# Reshaping a nanobody against a plant carboxylesterase

The target, a carboxylesterase sequence from Asteroideae: MDPSHDHIIKEIPGLIRLYKNDCYQKLGGTDTVPASTDPTIGVQSKDVVISPDTPLSARLYILKTANSNLRKLPLLVFYHGGAFIIDTAASPICHNILNLVASESNVVIVSVDYRTAPDHPVPTCFQDPWDAIKWVALHATGNGPEPWLN

The starting binder, a nanobody: QVQLVESGGGLVQAGGSLRLACIASGRTDNIIRMAWFRQAPGKEREFVAAIFRIEGDTYYGESVKGRFTISRDNAKNTVYLQMNRLKPEDTAVYFCAALGAFPPFPGVVMLEQFWGQGTQVTVSS

Predicted structure:
Amino acid sequence: MDPSHDHIIKEIPGLIRLYKNDCYQKLGGTDTVPASTDPTIGVQSKDVVISPDTPLSARLYILKTANSNLRKLPLLVFYHGGAFIIDTAASPICHNILNLVASESNVVIVSVDYRTAPDHPVPTCFQDPWDAIKWVALHATGNGPEPWLN
Amino acid sequence: QVQLVESGGGLVQAGGSLRLACIASGRTDNIIRMAWFRQAPGKEREFVAAIFRIEGDTYYGESVKGRFTISRDNAKNTVYLQMNRLKPEDTAVYFCAALGAFPPFPGVVMLEQFWGQGTQVTVSS
Repeated sequence: MDPSHDHIIKEIPGLIRLYKNDCYQKLGGTDTVPASTDPTIGVQSKDVVISPDTPLSARLYILKTANSNLRKLPLLVFYHGGAFIIDTAASPICHNILNLVASESNVVIVSVDYRTAPDHPVPTCFQDPWDAIKWVALHATGNGPEPWLN
Repeated sequence: QVQLVESGGGLVQAGGSLRLACIASGRTDNIIRMAWFRQAPGKEREFVAAIFRIEGDTYYGESVKGRFTISRDNAKNTVYLQMNRLKPEDTAVYFCAALGAFPPFPGVVMLEQFWGQGTQVTVSS
């Protein structure tokens, strides 16, 4: 019998494996891609810090031809999938989809990199998106730290 | 979708007080934040105060902190701006603004800001 089996408490396929010693292994959703400027579709993205102490961050997306009118554009706040355990805002699936949404729509996108379980148990995954929405809303002051949102 | 009507502006002497009101109608259940902005002639629009609907958190611009108070009346869909110790520099058109949150799909929230027509506040020396 493989001794490693005696240490596994629970597994959710495609997501996470838990061990008796409080260790865990995420079984997917760990790949990342950098923020980019895509000249073919005209979309620019960048990573921003919302709260360094938390931490909480997001990836912003804009269509470059829309930069001059950012204050009047609708704004999408997006929360990646992954059952609150896997994936990040930098996941290839999220990045590819949001580049396409930005290229096909005239909106500014804020993709929230919310903290996930198990290191950050529920309800952190609900609180982080709300904190991101409040941070975005405060840019209407004109003095927010992110120029793309002012 | 959301309509905002301001009231309470007028002429007041320096050191005086005024109370502005902003009544929201339409899709008011989606409003997450109400705010006041002002614009003096020849100047850019300036943030004055904001209040979040659910938690009631308030925020103020540095030039008005300690003198102005934003508040809300839940039953009337109304926010107020109490302006005390007014200065000639407070002379401006005051605009009410509402930020709506509209979730078209799971995992996505669309944010949109709505503006009132503005109300004039004039502070004489």

The starting model places the nanobody on a largely nonpolar site with two parts. Its CDR3 loop pairs backbone to backbone with a target strand, at Leu75, Val77 and Tyr79. CDR1, CDR2 and some framework residues rest on a target helix running from Trp130 to Thr141.

All structures and binding changes here come from a prediction model's assessment of each interface, and none is measured. Numbering is sequential along each chain and follows no antibody scheme. Each round replaces binder residues in the parent sequence, the best design so far.

## Round 1: Asparagine in place of Ile32, glutamine of Leu99, isoleucine of Val108, valine of Leu111

What verdict would you give these replacements for binding the target?

Result: Unfavourable; predicted binding goes down, and the parent stays. Binder Ile32 and Leu99 lie against target Trp130 and Ala137, while Val108 and Leu111 meet the strand. Making the first two polar may weaken nonpolar packing, but the variant cannot be placed reliably and no single replacement can be blamed.

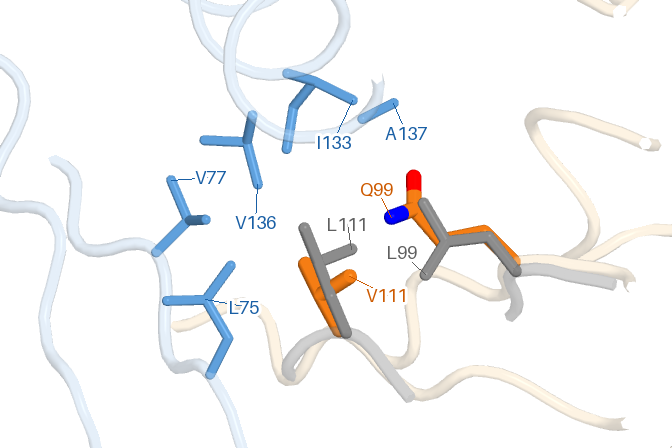
Valine in place of Leu111 and glutamine in place of Leu99 near target Leu75, Val77 and Ala137, with old side chains gray, new ones orange and target residues blue. Here and below, any dashes link polar atoms that lie close in one sampled model; the text counts only contacts that most of the models share.

## Round 2: Leucine in place of Phe52, glutamate of Gly107, alanine of Val108, phenylalanine of Leu111

Suppose these were present. Would the nanobody become a poorer binder?

Result: Yes, a poorer one is predicted, so they are dropped. Binder Phe52 covers the helix, and the other three line the strand. Glutamate may crowd the backbone pairing, and alanine offers target Leu76 and Phe78 less surface, though the new arrangement is uncertain.

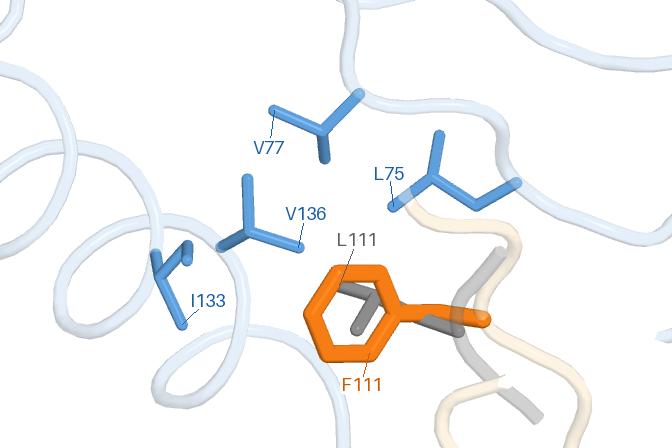
Phenylalanine in place of Leu111, with target Leu75, Val77, Ile133 and Val136.

## Round 3: Serine in place of Phe52

Does this replacement reduce binding?

Result: Yes, it reduces predicted binding, and Phe52 stays. This CDR2 ring lies over target Lys134, Ala137 and Leu138. No dependable pose emerges with serine, which is probably too small and polar to cover that patch.

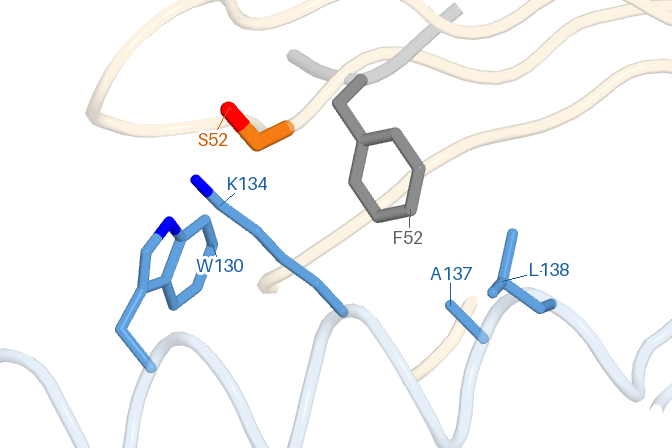
Serine in place of Phe52, with target Lys134, Ala137 and Leu138.

## Round 4: Isoleucine in place of Leu99

Any binding penalty from this replacement?

Result: None; the model predicts a bonus, and Ile99 enters the parent sequence. Leucine contacts target Ala137, whereas isoleucine also reaches Leu73. Further along CDR3, Val109, Glu112 and Gln113 gain target Ile133, Pro74 and Leu73 respectively, although framework Phe37 loses Ala140. Branching nearer the backbone may seat the loop better.

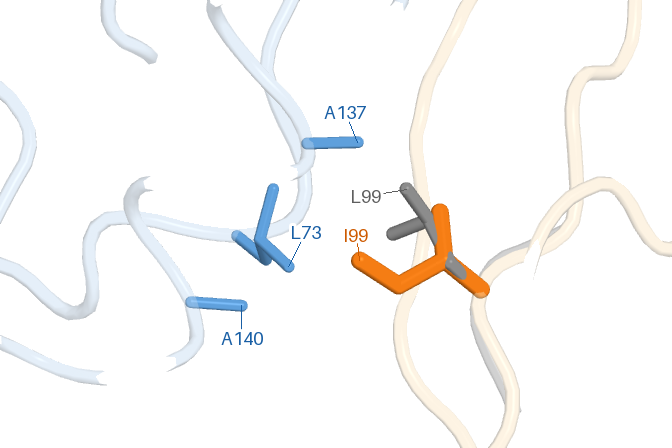
Isoleucine in place of Leu99, with target Leu73, Ala137 and Ala140.

## Round 5: Arginine in place of Ile54

How would you judge this replacement for binding?

Result: Neutral; predicted binding is about flat, and the parent stays. In CDR2, isoleucine has no lasting contact, while arginine leans on target Trp130. Binder Asp57 also forms a salt bridge with target Lys134. Added contacts evidently need not improve a prediction.

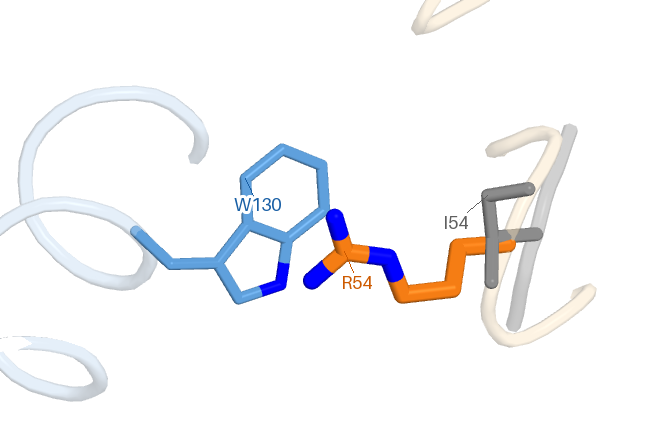
Arginine in place of Ile54, with target Trp130.

## Round 6: Asparagine in place of Val109

Suppose asparagine sat here. Would binding suffer?

Result: Yes, a far poorer binder is predicted, and Val109 stays. Its backbone hydrogen-bonds to target Val77 while its side chain meets Tyr79 and Ile133. The variant finds no convincing placement. Valine suits strands and nonpolar surroundings, so asparagine plausibly fails on both counts.

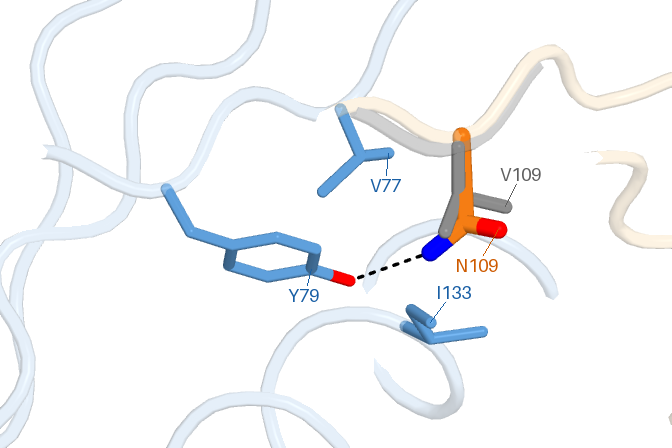
Asparagine in place of Val109, with target Val77, Tyr79 and Ile133.

## Round 7: Methionine in place of Phe105

Does this replacement weaken binding?

Result: No, predicted binding roughly holds, and the parent is unchanged. Neither side chain at this CDR3 position touches the target consistently, which may explain the tolerance. Binder Val108 loses target Leu76 without apparent cost.

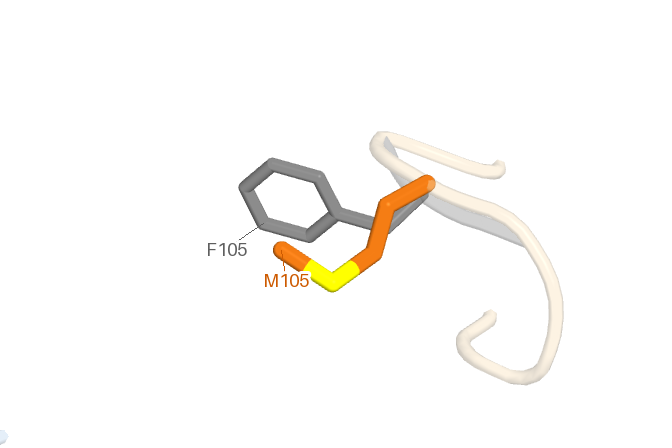
Methionine in place of Phe105, with no target residue near enough to draw.

## Round 8: Leucine in place of Phe52, glutamate of Leu111, isoleucine of Gln113

Any binding penalty from this trio?

Result: Yes, a large predicted penalty, and all are discarded. Binder Leu111 nestles among target Leu75, Val77, Ile133 and Val136, where burying a charge would likely be costly. The pose is unresolved, however, and changing Phe52 on the helix or Gln113 beside target Leu73 may contribute.

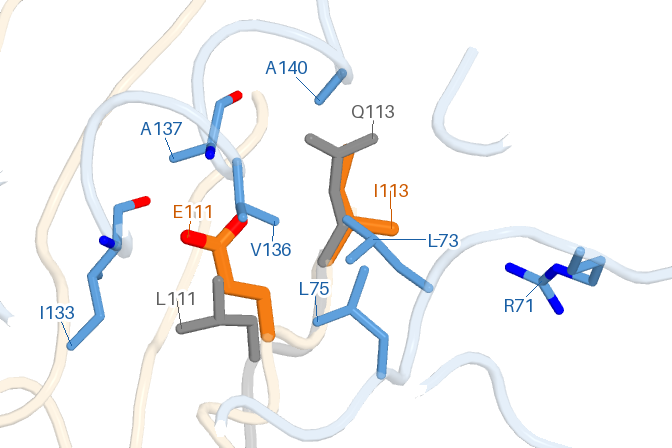
Glutamate in place of Leu111 and isoleucine in place of Gln113, laid onto the earlier pose near target Leu73, Leu75 and Ile133.

## Round 9: Leucine in place of Ile32, glutamate of Ile99, histidine of Met110

What verdict would you give this combination?

Result: Strongly unfavourable; predicted binding falls sharply, and the parent stays. Binder Ile32 meets target Trp130, Ile99 meets Leu73 and Ala137, and Met110 meets Pro74 and Leu76. Glutamate seems ill suited to its nonpolar neighbours, but it is not tested alone and the new contacts are unclear.

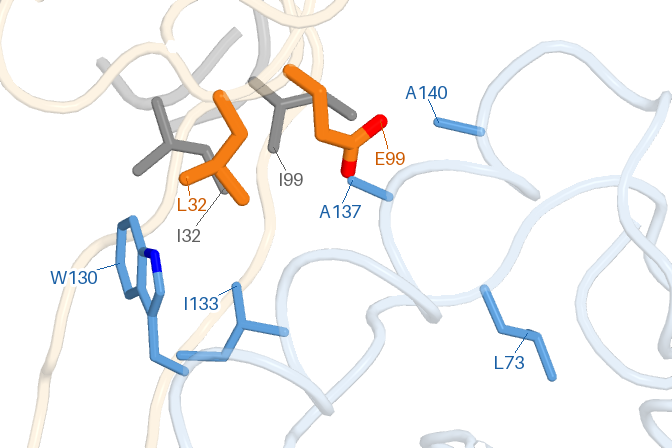
Leucine in place of Ile32 and glutamate in place of Ile99, with target Leu73, Trp130 and Ala137.

## Round 10: Alanine in place of Ile32, valine of Glu55, tryptophan of Val108, phenylalanine of Met110

With these present, would the nanobody bind less well?

Result: Yes, weaker binding is expected, and none is kept. Valine cannot reproduce binder Glu55's hydrogen bond to target Trp130 or its salt bridge with Lys134, and alanine offers Trp130 less surface. The two rings may also crowd the strand. With no settled pose, these remain possibilities.

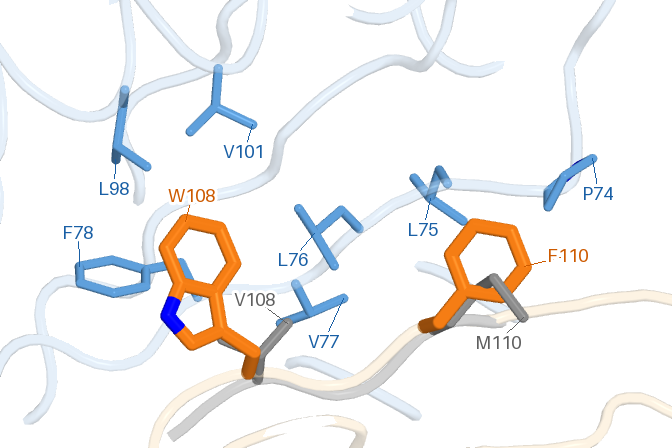
Tryptophan in place of Val108 and phenylalanine in place of Met110, with target Pro74, Leu76 and Phe78.

## Round 11: Tyrosine in place of Phe52 and of Val108, valine of Met110, phenylalanine of Gln113

Do these replacements reduce binding?

Result: Yes, they greatly reduce it in the model, and the parent stays. Binder Val108 fits against target Leu76 and Phe78, where tyrosine may be too bulky. The other three also alter contacting residues, and the variant's position is too uncertain to single out a cause.

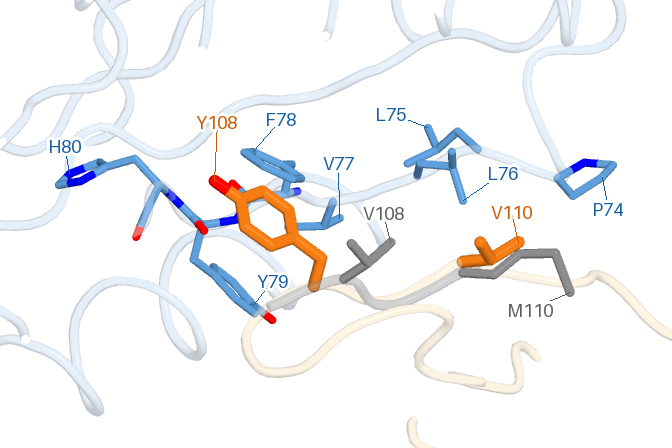
Tyrosine in place of Val108 and valine in place of Met110, laid onto the earlier pose near target Pro74, Leu76 and Phe78.

## Round 12: Leucine in place of Arg33

Is there a binding penalty here?

Result: None; a gain is predicted, and Leu33 is carried forward. In CDR1, arginine grazes target Ala137, Ala140 and Thr141, while leucine only brushes Ala137 and Leu138. Binder Ile32 gains target Ala137 and Ile99 gains Ala140, as Phe52 loses Ala137 and Leu111 loses Ile133. Removing a long, charged side chain may let its neighbours settle onto the helix.

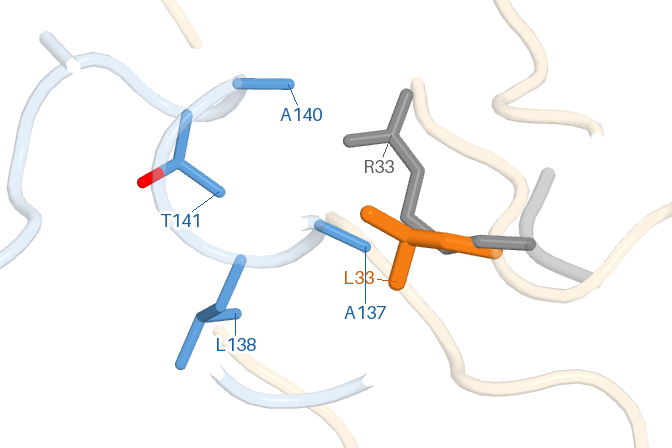
Leucine in place of Arg33, with target Ala137, Leu138, Ala140 and Thr141.

## Round 13: Arginine in place of Ile54, glutamate of Asp57, leucine of Pro104

How would you rate these for binding?

Result: Favourable; predicted binding goes up, and all three join the parent sequence. None of these positions holds a steady contact beforehand. Afterwards, binder Leu104 just grazes target Leu76, and Leu111 loses Val77. The contacts do not explain the gain, and Arg54 alone was neutral in an earlier parent.

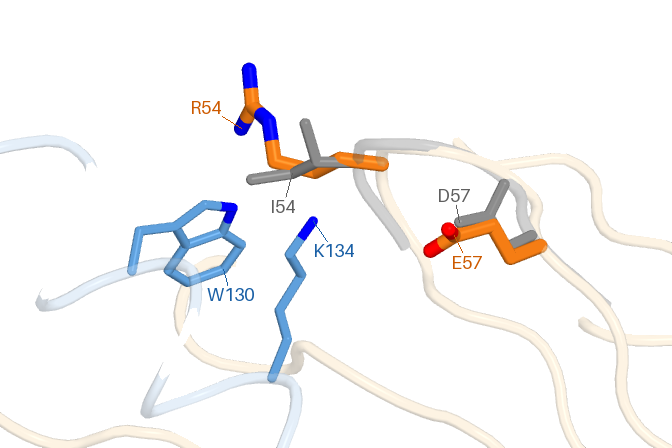
Arginine in place of Ile54 and glutamate in place of Asp57, with target Trp130 and Lys134.

## Round 14: Glutamate in place of Phe52, leucine of Glu57 and of Ile99, serine of Gly107

Suppose these were present. Would this be a poorer binder?

Result: Yes, a much poorer one is predicted, and the parent stays. Glutamate puts a charge where binder Phe52 covers target Lys134 and Leu138. Serine adds a side chain where Gly107 bonds to the backbone of target Tyr79. Either could hurt, as could the leucines, and no trustworthy pose distinguishes them.

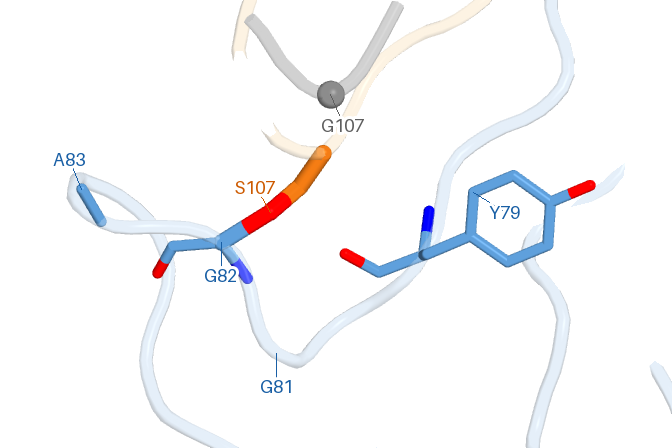
Serine in place of Gly107, with target Tyr79, Gly81, Gly82 and Ala83.

## Round 15: Serine in place of Asn30, tryptophan of Arg53, histidine of Ala101, leucine of Met110

Does this set reduce binding?

Result: No, it increases predicted binding, and all four are kept. Binder Ala101 hardly reaches target Ile133, whereas histidine rests against Trp130. Leu110 keeps methionine's contact with target Leu76 but loses Pro74. Binder Ile32 gains target Ile133 and Leu111 regains Val77, while positions 30 and 53 remain without steady contacts. Ring-to-ring packing may help, but the credit belongs to the group.

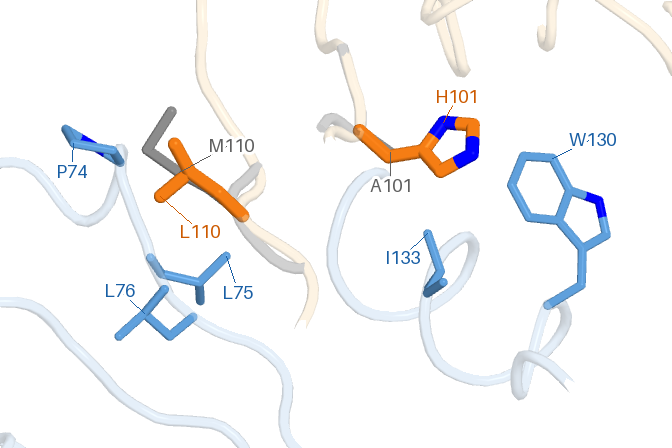
Leucine in place of Met110 and histidine in place of Ala101, with target Leu76, Trp130 and Ile133.

## Round 16: Leucine in place of Ile99

Any binding penalty from this replacement?

Result: Yes, a predicted penalty, so Ile99 stays. Leucine keeps target Leu73 and Ala137 but loses Ala140. Binder Ile32 loses target Ile133 and Ala137, and Leu111 also loses Ala137. As in round 4, isoleucine's shape seems to support the packing around it.

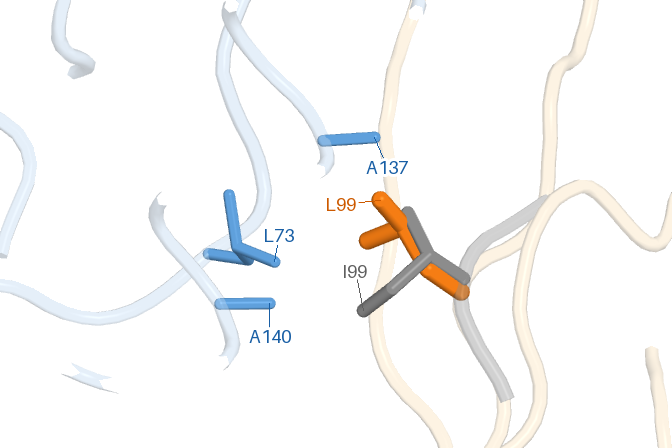
Leucine in place of Ile99, with target Leu73, Ala137 and Ala140.

## What this target asks of a binder

The best design comes from round 15. It is predicted to bind far better than the start, with moderate confidence in the modelled interface.

Its sequence: QVQLVESGGGLVQAGGSLRLACIASGRTDSIILMAWFRQAPGKEREFVAAIFWREGETYYGESVKGRFTISRDNAKNTVYLQMNRLKPEDTAVYFCAAIGHFPLFPGVVLLEQFWGQGTQVTVSS

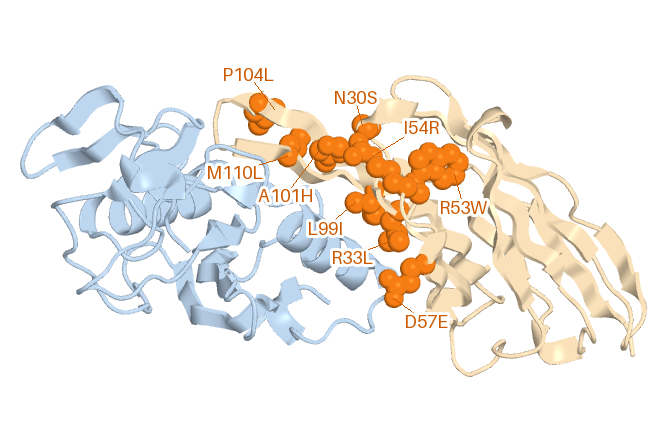
The whole final complex, with the target pale blue, the binder pale orange and side chains that differ from the start as orange spheres.

The predictions favor a CDR3 that pairs with the target strand through binder Gly107, Val109 and Leu111, with aliphatic side chains from 108 to 111. On the helix, they favor isoleucine over leucine at binder position 99, leucine over arginine at 33, and a ring at 52 over serine. The best model also surrounds target Trp130 with binder Ile32, Arg54, Glu55 and His101, with Glu55 pairing with target Lys134, although their individual benefit is unproven.

The clearest things to avoid are small polar residues at binder positions 52 and 109. Charges at 52, 99, 107 or 111 and large rings at 108 also look unfavourable, but that evidence comes only from combined replacements.